Learning from edits to a minibinder against a DUF4259 domain-containing protein

The target is a DUF4259 domain-containing protein from Flammeovirgaceae, and the binder is an 89-residue minibinder.

Target sequence: MGAWGTKVFEDDLSFDWYDEFCESDQSIEKLENAFEDVIETEDYLDHEFGIAALVSAELLAAALGAPSEDFPKEDYHQGEDGDDPLPLLNLGRIREDIDAELVEKARKAVKKVGHFSHSEIRELWEESDSYEEWLRTLSELIERLKM
Starting binder sequence: QRLPSSLLSEPQRRAARVAKRRVRRALRAMGFEVKRWDLIALEQRGDHYFVEVHAFVKGNREFVARVHLVREDGKFRLVPGSLELREVQ

The two are predicted to dock like this:
């Protein structure tokens, strides 16, 4: 378990969450719940909650037409498991369910992951030489979250 | 005792992800929903990848899984019959 870079999809937990989402009903409620879990946290923001919110935000950005460079491509779904492919994302359906309120929840959640004093993922990055680079990743994600 | 993904090559990380997908599907067929993973071990012998993961499912239960994959043309294929799955007490 761990990250090998500062981008959202350079982390084992991010791929775990993404894969589970792909194999689910891919509902907008799953994304919204990830944001609300972060927003509603008052004491200690668990690393898993942070990761779920960051991946959910990247899914929204991709559905809005602005996927990150590291966002999984179609070949990730098919080329990685020759006999048993991962279900494709229905980004069109996800896009239909996005409204301005959800986008603002995503932006709020990402900001909190990066700046809340008791954000576990932020605390771990703060101890590294890559903290500022990680914050730029989050800032660039927030910029892509626009309708 | 977990194996950090930062110590793995890119193909090794991909093998671990494929292994998790196969284990998740097997557990789902048994009625279990995986909540968390630990990668325990990965051994590579040429194009052969032997992966051990622990899956933590809803209801506070844990499974150990071992998977043997072969890489051919950049894709991973499960060796038939190689998936071993056991619940931890």
């Amino acid at each position: 378990m761990g990250a090998w870079g500062t981008k959202v999809f350079e982390d084992d937990l991010s791929f775990d969450w993404y894969d589970e989402f792909c194999e689910s009903d891919q509902s907008i409620e799953k994304l919204e719940n990830a944001f609300e879990d972060v927003i509603e946290t008052e004491d200690y923001l668990d690393h898993e909650f942070g990761i779920a919110a960051l991946v959910s935000a990247e899914l929204l950005a991709a559905a809005l037409g602005a996927p990150s460079e590291d966002f999984p491509k179609e070949d990730y779904h098919q080329g990685e498991d020759g006999d048993d492919p991962l279900p494709l994302l229905n980004l069109g359906r996800i896009r239909e369910d996005i409204d301005a309120e959800l986008v603002e929840k995503a932006r709020k959640a990402v900001k909190k992951v990066g700046h809340f004093s008791h954000s576990e993922i932020r605390e771990l990055w703060e101890e590294s030489d890559s903290y500022e680079e990680w914050l730029r990743t989050l800032s660039e994600l927030i910029e892509r979250l626009k309708m | 005792q977990r194996l950090p993904s930062s110590l793995l090559s890119e193909p090794q990380r991909r093998a671990a992800r494929v292994a998790k997908r196969r284990v998740r599907r097997a557990l789902r067929a048994m009625g279990f929903e995986v909540k968390r993973w630990d990668l325990i071990a990965l051994e590579q012998r040429g194009d052969h990848y032997f992966v051990e993961v622990h899956a933590f499912v809803k209801g506070n239960r844990e499974f150990v899984a071992r998977v043997h994959l072969v890489r051919e043309d950049g894709k991973f294929r499960l060796v038939p019959g190689s998936l071993e799955l056991r619940e931890v007490q």

Every structure and every binding outcome below is computed, not measured, and any of them could be wrong.

We begin with F76, on the binder's strand 4. Its backbone pairs with the backbone of the target's G82 through hydrogen bonds. Should the F76W variant bind the target worse than the working design? Yes, it is predicted to bind worse, so the working design stays as it is. The new W76 lies against the target's E80, and the backbone pairing with G82 is no longer seen. Elsewhere, the binder's R28 picks up a salt bridge with E20, which does not make up the difference. Perhaps the larger aromatic ring disturbs the strand's fit.

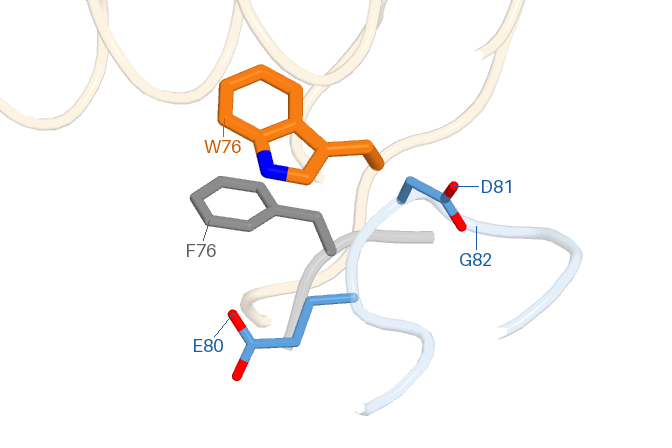
F76W on the binder, with the old side chain in gray, the new one in orange and the target's E80, D81 and G82 in blue. Dashes in these pictures mark polar contacts in a single prediction; only those that persist from model to model count as bonds in the text.

Next comes R25, on helix 1 of the binder. It forms salt bridges with the target's E23 and D84, and its side chain also hydrogen-bonds to the backbone of D84 and P85. Is R25Y worth trying? Probably not; binding is predicted to fall, and the edit is dropped. The model finds no reliable placement for Y25. A likely reason is charge: tyrosine is neutral and cannot form a salt bridge with E23 or D84.

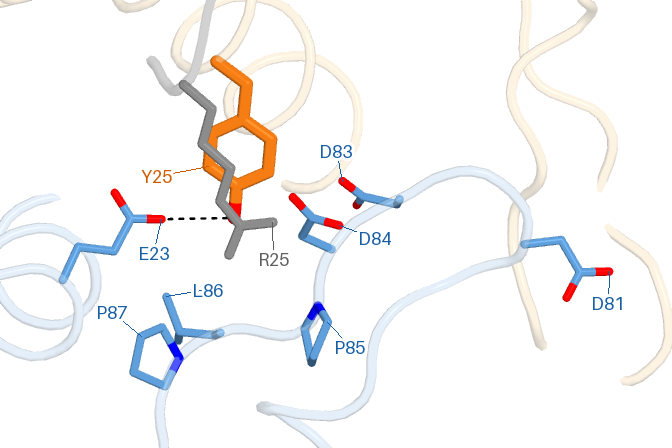
R25Y on the binder, near the target's E23, D81, D83, D84, P85, L86 and P87.

The next candidate joins two edits, K20T + F76Q. On helix 1, K20 forms a salt bridge with the target's D16; on strand 4, F76 has its backbone pairing with G82. Does this pair sacrifice binding strength? Yes, and by a large margin in the prediction, so the working design is kept. Neither new side chain settles into a dependable position. Losing the positive charge opposite D16 may well contribute, but this candidate cannot divide the blame between its two edits.

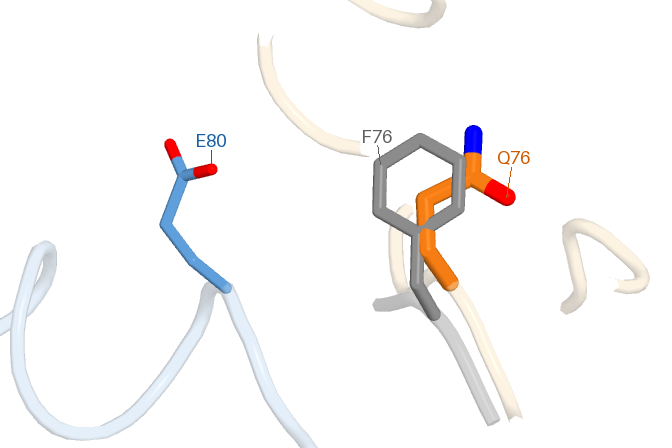
F76Q on the binder, with the variant laid onto the earlier design's pose, near the target's E80.

R22 sits on helix 1, facing a run of acidic target residues. It forms salt bridges with D81 and D84 and lies against D84. Does R22T weaken or strengthen the association of the binder with the target? It weakens it, according to the prediction, and the edit is not carried forward. T22 only grazes the target's D83, and the neighboring R25 loses its salt bridge with D84. Threonine is short and uncharged, so it probably gives these acids too little to hold.

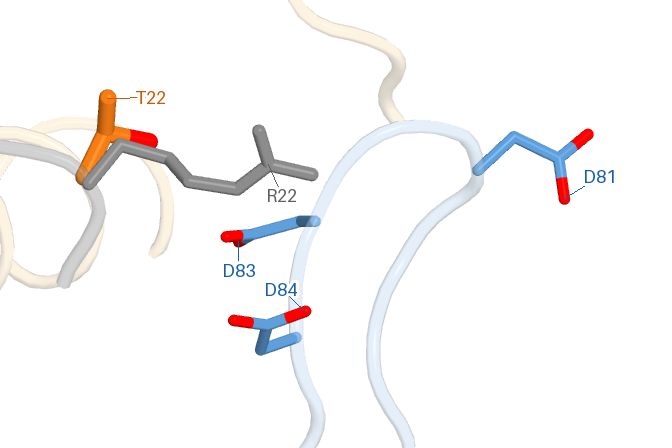
R22T on the binder, near the target's D81, D83 and D84.

R17, on helix 1, does two jobs: it lies against the target's F15 and Y76, and it forms a salt bridge with E80. After the R17K edit, which keeps the positive charge, is binding to the target going down? Yes, it is predicted to go down a long way, and R17 stays. No trustworthy position emerges for K17. Charge alone seems not to be enough here; arginine's broad, flat end group may suit the two aromatic rings better than lysine's slimmer tip.

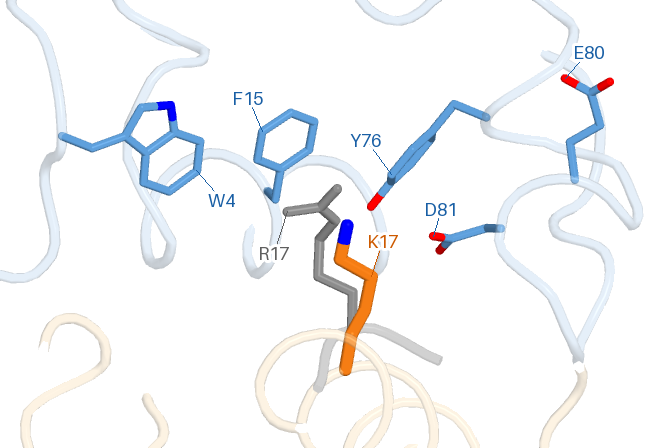
R17K on the binder, near the target's W4, F15, Y76, E80 and D81.

The same position is now given a ring instead of a charge. R17 still has F15, Y76 and E80 of the target as its partners. Would the R17Y variant bind worse than the working design? Yes, far worse in the prediction, and the working design is unchanged. Y17 has no well-defined placement either. Tyrosine could in principle suit aromatic neighbors, but it has no positive charge for E80. Together, the two edits suggest that this position needs both the charge and the flat shape of arginine.

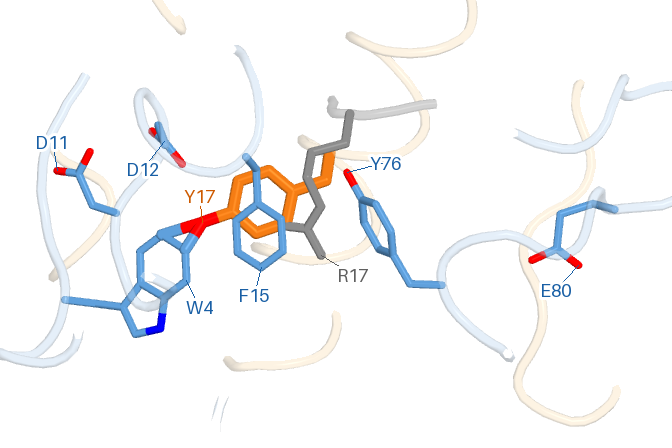
R17Y on the binder, near the target's W4, D11, D12, F15, Y76 and E80.

P4 lies in the loop ahead of helix 1, where it makes only slight contact with the target's M1. Thinking about P4Q: is it worth it? Not for binding; no real change is predicted, and the working design keeps P4. Q4 makes the same slight contact with M1, while the binder's S6 now rests on the target's W4. With so little at stake at this edge, a neutral result is unsurprising.

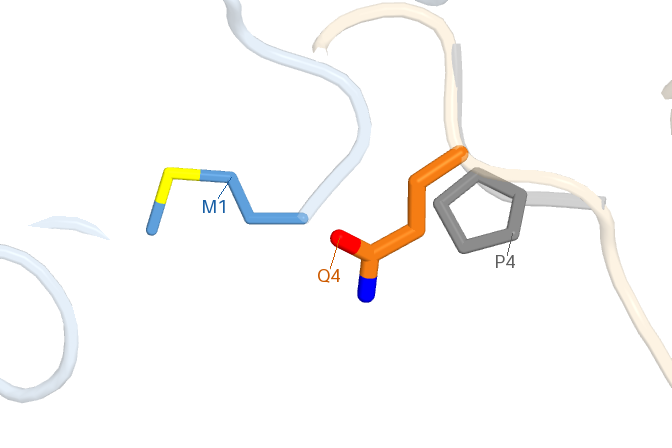
P4Q on the binder, near the target's M1.

Another candidate pairs R24Q + F76Y. R24, on helix 1, lies against the target's E20, and F76 contributes its backbone pairing with G82. Does the pair sacrifice binding strength? Yes, a great deal of it is predicted to be lost, and both edits are dropped. Neither Q24 nor Y76 is placed with any confidence. Glutamine is polar but uncharged, so it offers E20 less attraction than arginine does. How much of the loss belongs to each edit cannot be told.

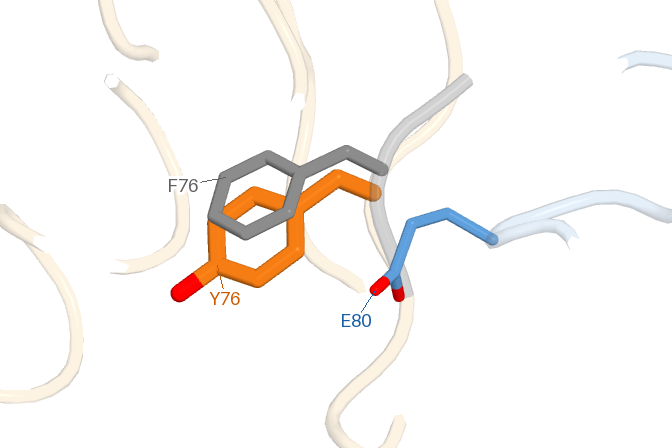
F76Y on the binder, near the target's E80.

Now two arginines change at once: R21N + R25E, both on helix 1. R21 forms a salt bridge with the target's D19, hydrogen-bonds with Y76 and lies against L86. R25 has its salt bridges with E23 and D84. Does the double edit weaken or strengthen the association? It is predicted to weaken it severely, so the working design stands. Neither new side chain has a clear position. R25E puts a negative charge near negatively charged partners, where repulsion is likely, though the share of each edit remains unknown.

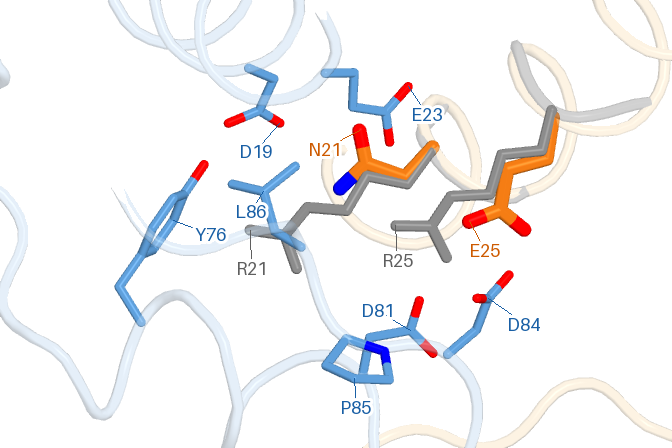
R21N and R25E on the binder, with the variant laid onto the earlier design's pose, near the target's D19, E23, Y76, D81, D84, P85 and L86.

Consider R14L + R24Y, again on helix 1. R14 forms a salt bridge with the target's E80, and R24 lies against E20. After these edits, is binding going down? Yes, a plain drop is predicted, and neither edit is kept. Both new side chains lack a convincing placement. Each edit removes a positive charge facing an acid, which probably hurts, but the two effects are not separated.

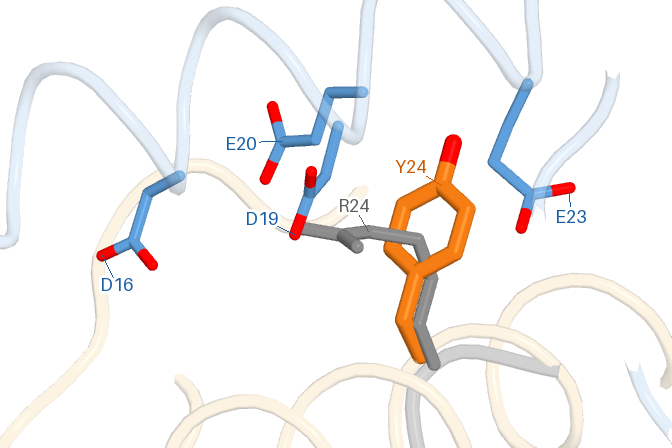
R24Y on the binder, near the target's D16, D19, E20 and E23.

V34 is in the loop between helix 1 and strand 1, only just in reach of the target's E20. Should the V34P variant bind worse than the working design? No, it is predicted to bind about as well, and V34 is retained. P34 has no lasting contact with the target. There are small shifts elsewhere: S6 gains contact with W4, while R21 loses its packing on Y76 and W37 its packing on D16. The original contact was so slight that there was little to lose.

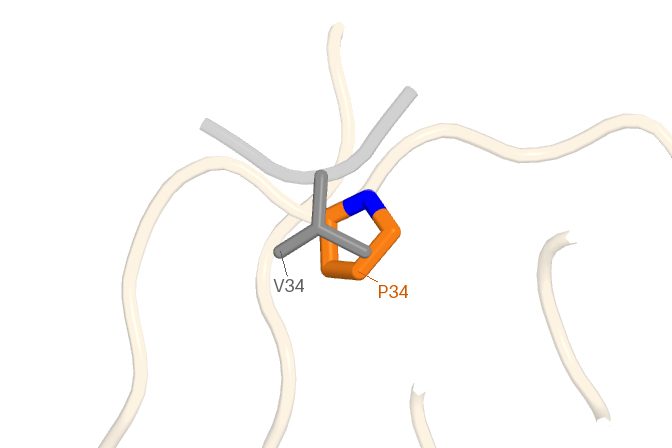
V34P on the binder, with no target residue close enough to be drawn.

R21 returns, this time alone. Its partners are D19, Y76 and L86 of the target. Is R21S worth it? Probably not; a large fall in binding is predicted, and the arginine stays. S21 has no settled position. Serine is small and neutral, so it cannot replace the salt bridge with D19 and is unlikely to reach the other partners. This single edit shows how much the prediction depends on R21.

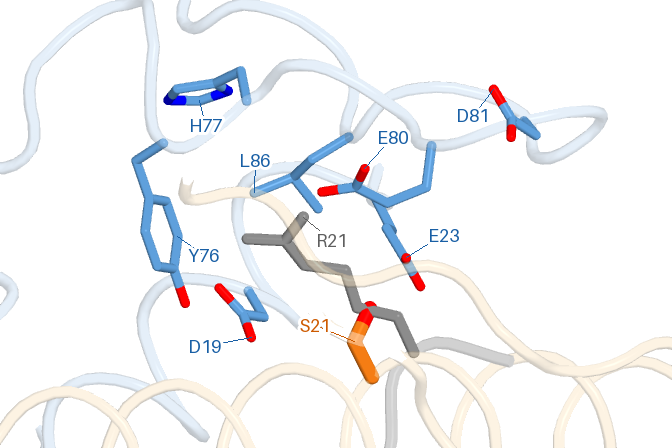
R21S on the binder, near the target's D19, E23, Y76, H77, E80, D81 and L86.

K20 also gets a test of its own. It holds the target's D16 through a salt bridge. Does K20N sacrifice binding strength? Yes, heavily, by the prediction, so K20 remains. N20 is not placed with confidence. Asparagine is polar but carries no charge, and D16 probably needs a positive partner. That makes K20T a plausible contributor to the earlier loss alongside F76Q.

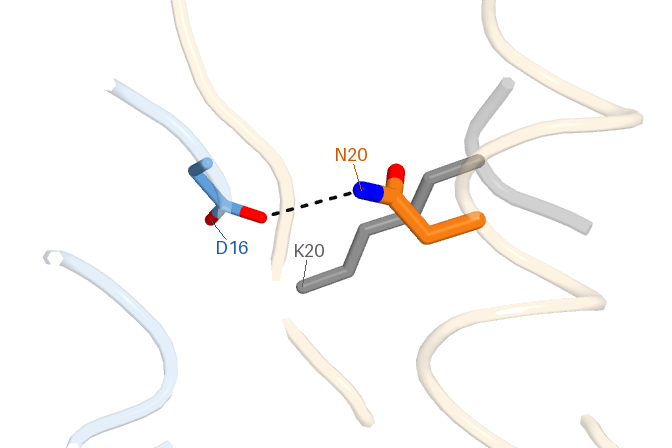
K20N on the binder, near the target's D16.

Back to R22, with its salt bridges to D81 and D84. This time the edit is R22K, which keeps the positive charge. Does it weaken or strengthen the association? It is predicted to strengthen it, and K22 joins the working design. K22 forms salt bridges with the target's D81 and D83. Nearby, R77 now lies against G82, and the backbone of L78 hydrogen-bonds to D83. Set beside R22T, this suggests that a positive charge matters here. Why lysine should beat arginine is less clear from the contacts.

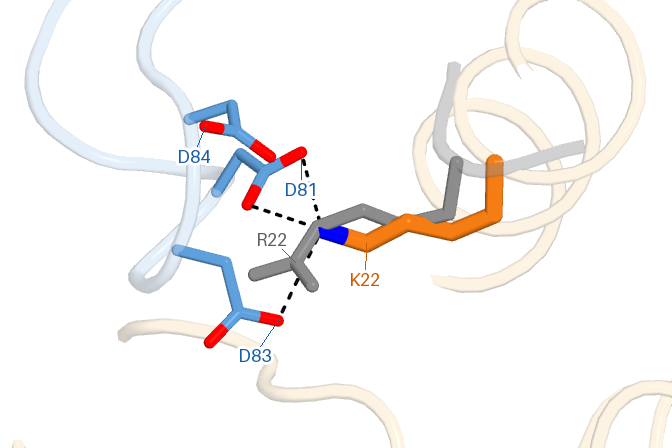
R22K on the binder, near the target's D81, D83 and D84.

From this updated design comes S6A + E62Y. S6, in the loop before helix 1, rests on the target's W4; E62, on strand 3, has no steady contact with the target. After the two edits, is binding going down? No, it is predicted to go up instead, and both edits are carried forward. A6 still rests on W4, and Y62 still has no steady contact. R21 actually loses its hydrogen bond with Y76 and its salt bridge with E80, so the contacts do not explain the gain. A nonpolar alanine may suit W4, but the credit cannot be assigned to either edit.

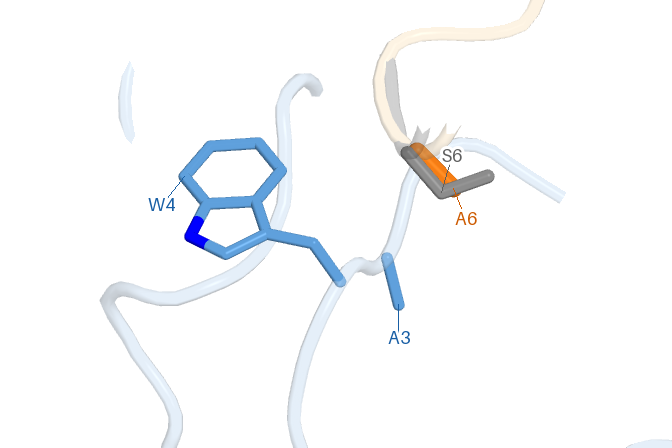
S6A on the binder, near the target's A3 and W4.

W37, on strand 1, lies against the target's D16. Should W37L make the binder worse than the working design? No, better binding is predicted, and L37 is adopted. L37 hardly meets D16, yet K20 now lies against that residue, and R21 regains its hydrogen bond with Y76 and its salt bridge with E80. The binder's E33 also no longer sits close to the like-charged E20. Perhaps the smaller leucine leaves more room for the charged residues around it.

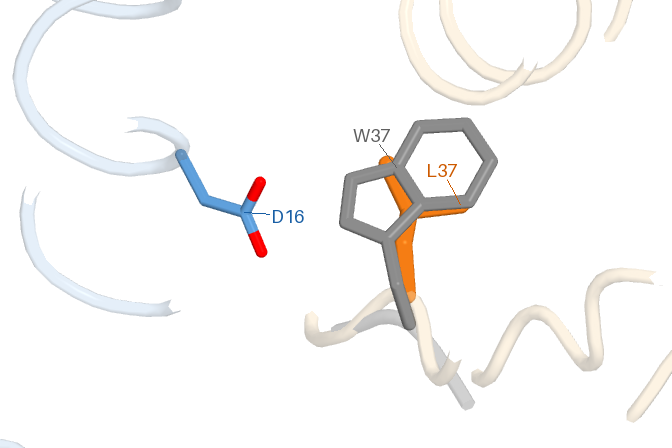
W37L on the binder, near the target's D16.

The best design overall therefore carries R22K, S6A, E62Y and W37L, and its binding is predicted to be far better than that of the starting design.

Final binder sequence: QRLPSALLSEPQRRAARVAKRKVRRALRAMGFEVKRLDLIALEQRGDHYFVEVHAFVKGNRYFVARVHLVREDGKFRLVPGSLELREVQ

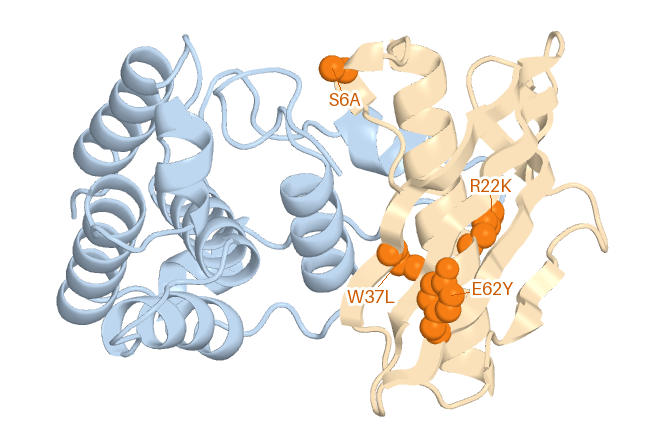
The whole final complex, with the target in pale blue, the binder in pale orange and the side chains that differ from the start as orange spheres.

What does this target want from a binder? Its site is rich in acids, and the predictions favor a helix that meets them with positive charge. K20 faces D16, and R21 faces D19 and E80; neutral replacements tested alone at either position are predicted to cost a great deal. R17 should stay arginine, since neither lysine nor tyrosine holds up beside F15, Y76 and E80. Position 22 needs a positive charge near D81, D83 and D84, with lysine favored over arginine. Position 25 also favors arginine over tyrosine; glutamate there looks risky, though it was tested only together with R21N. Keeping R14 and R24 positive seems sensible, but their edits were never tested alone.

On strand 4, F76 is best left alone: tryptophan is predicted to be worse, and glutamine and tyrosine appeared only in losing pairs. At position 37, leucine is favored over tryptophan beside D16. Near W4, a small alanine at position 6 is compatible with better binding, though its own effect is unproven. Positions 4 and 34, at the edge, seem to matter little. Above all, avoid trading the helix's positive charges for neutral side chains.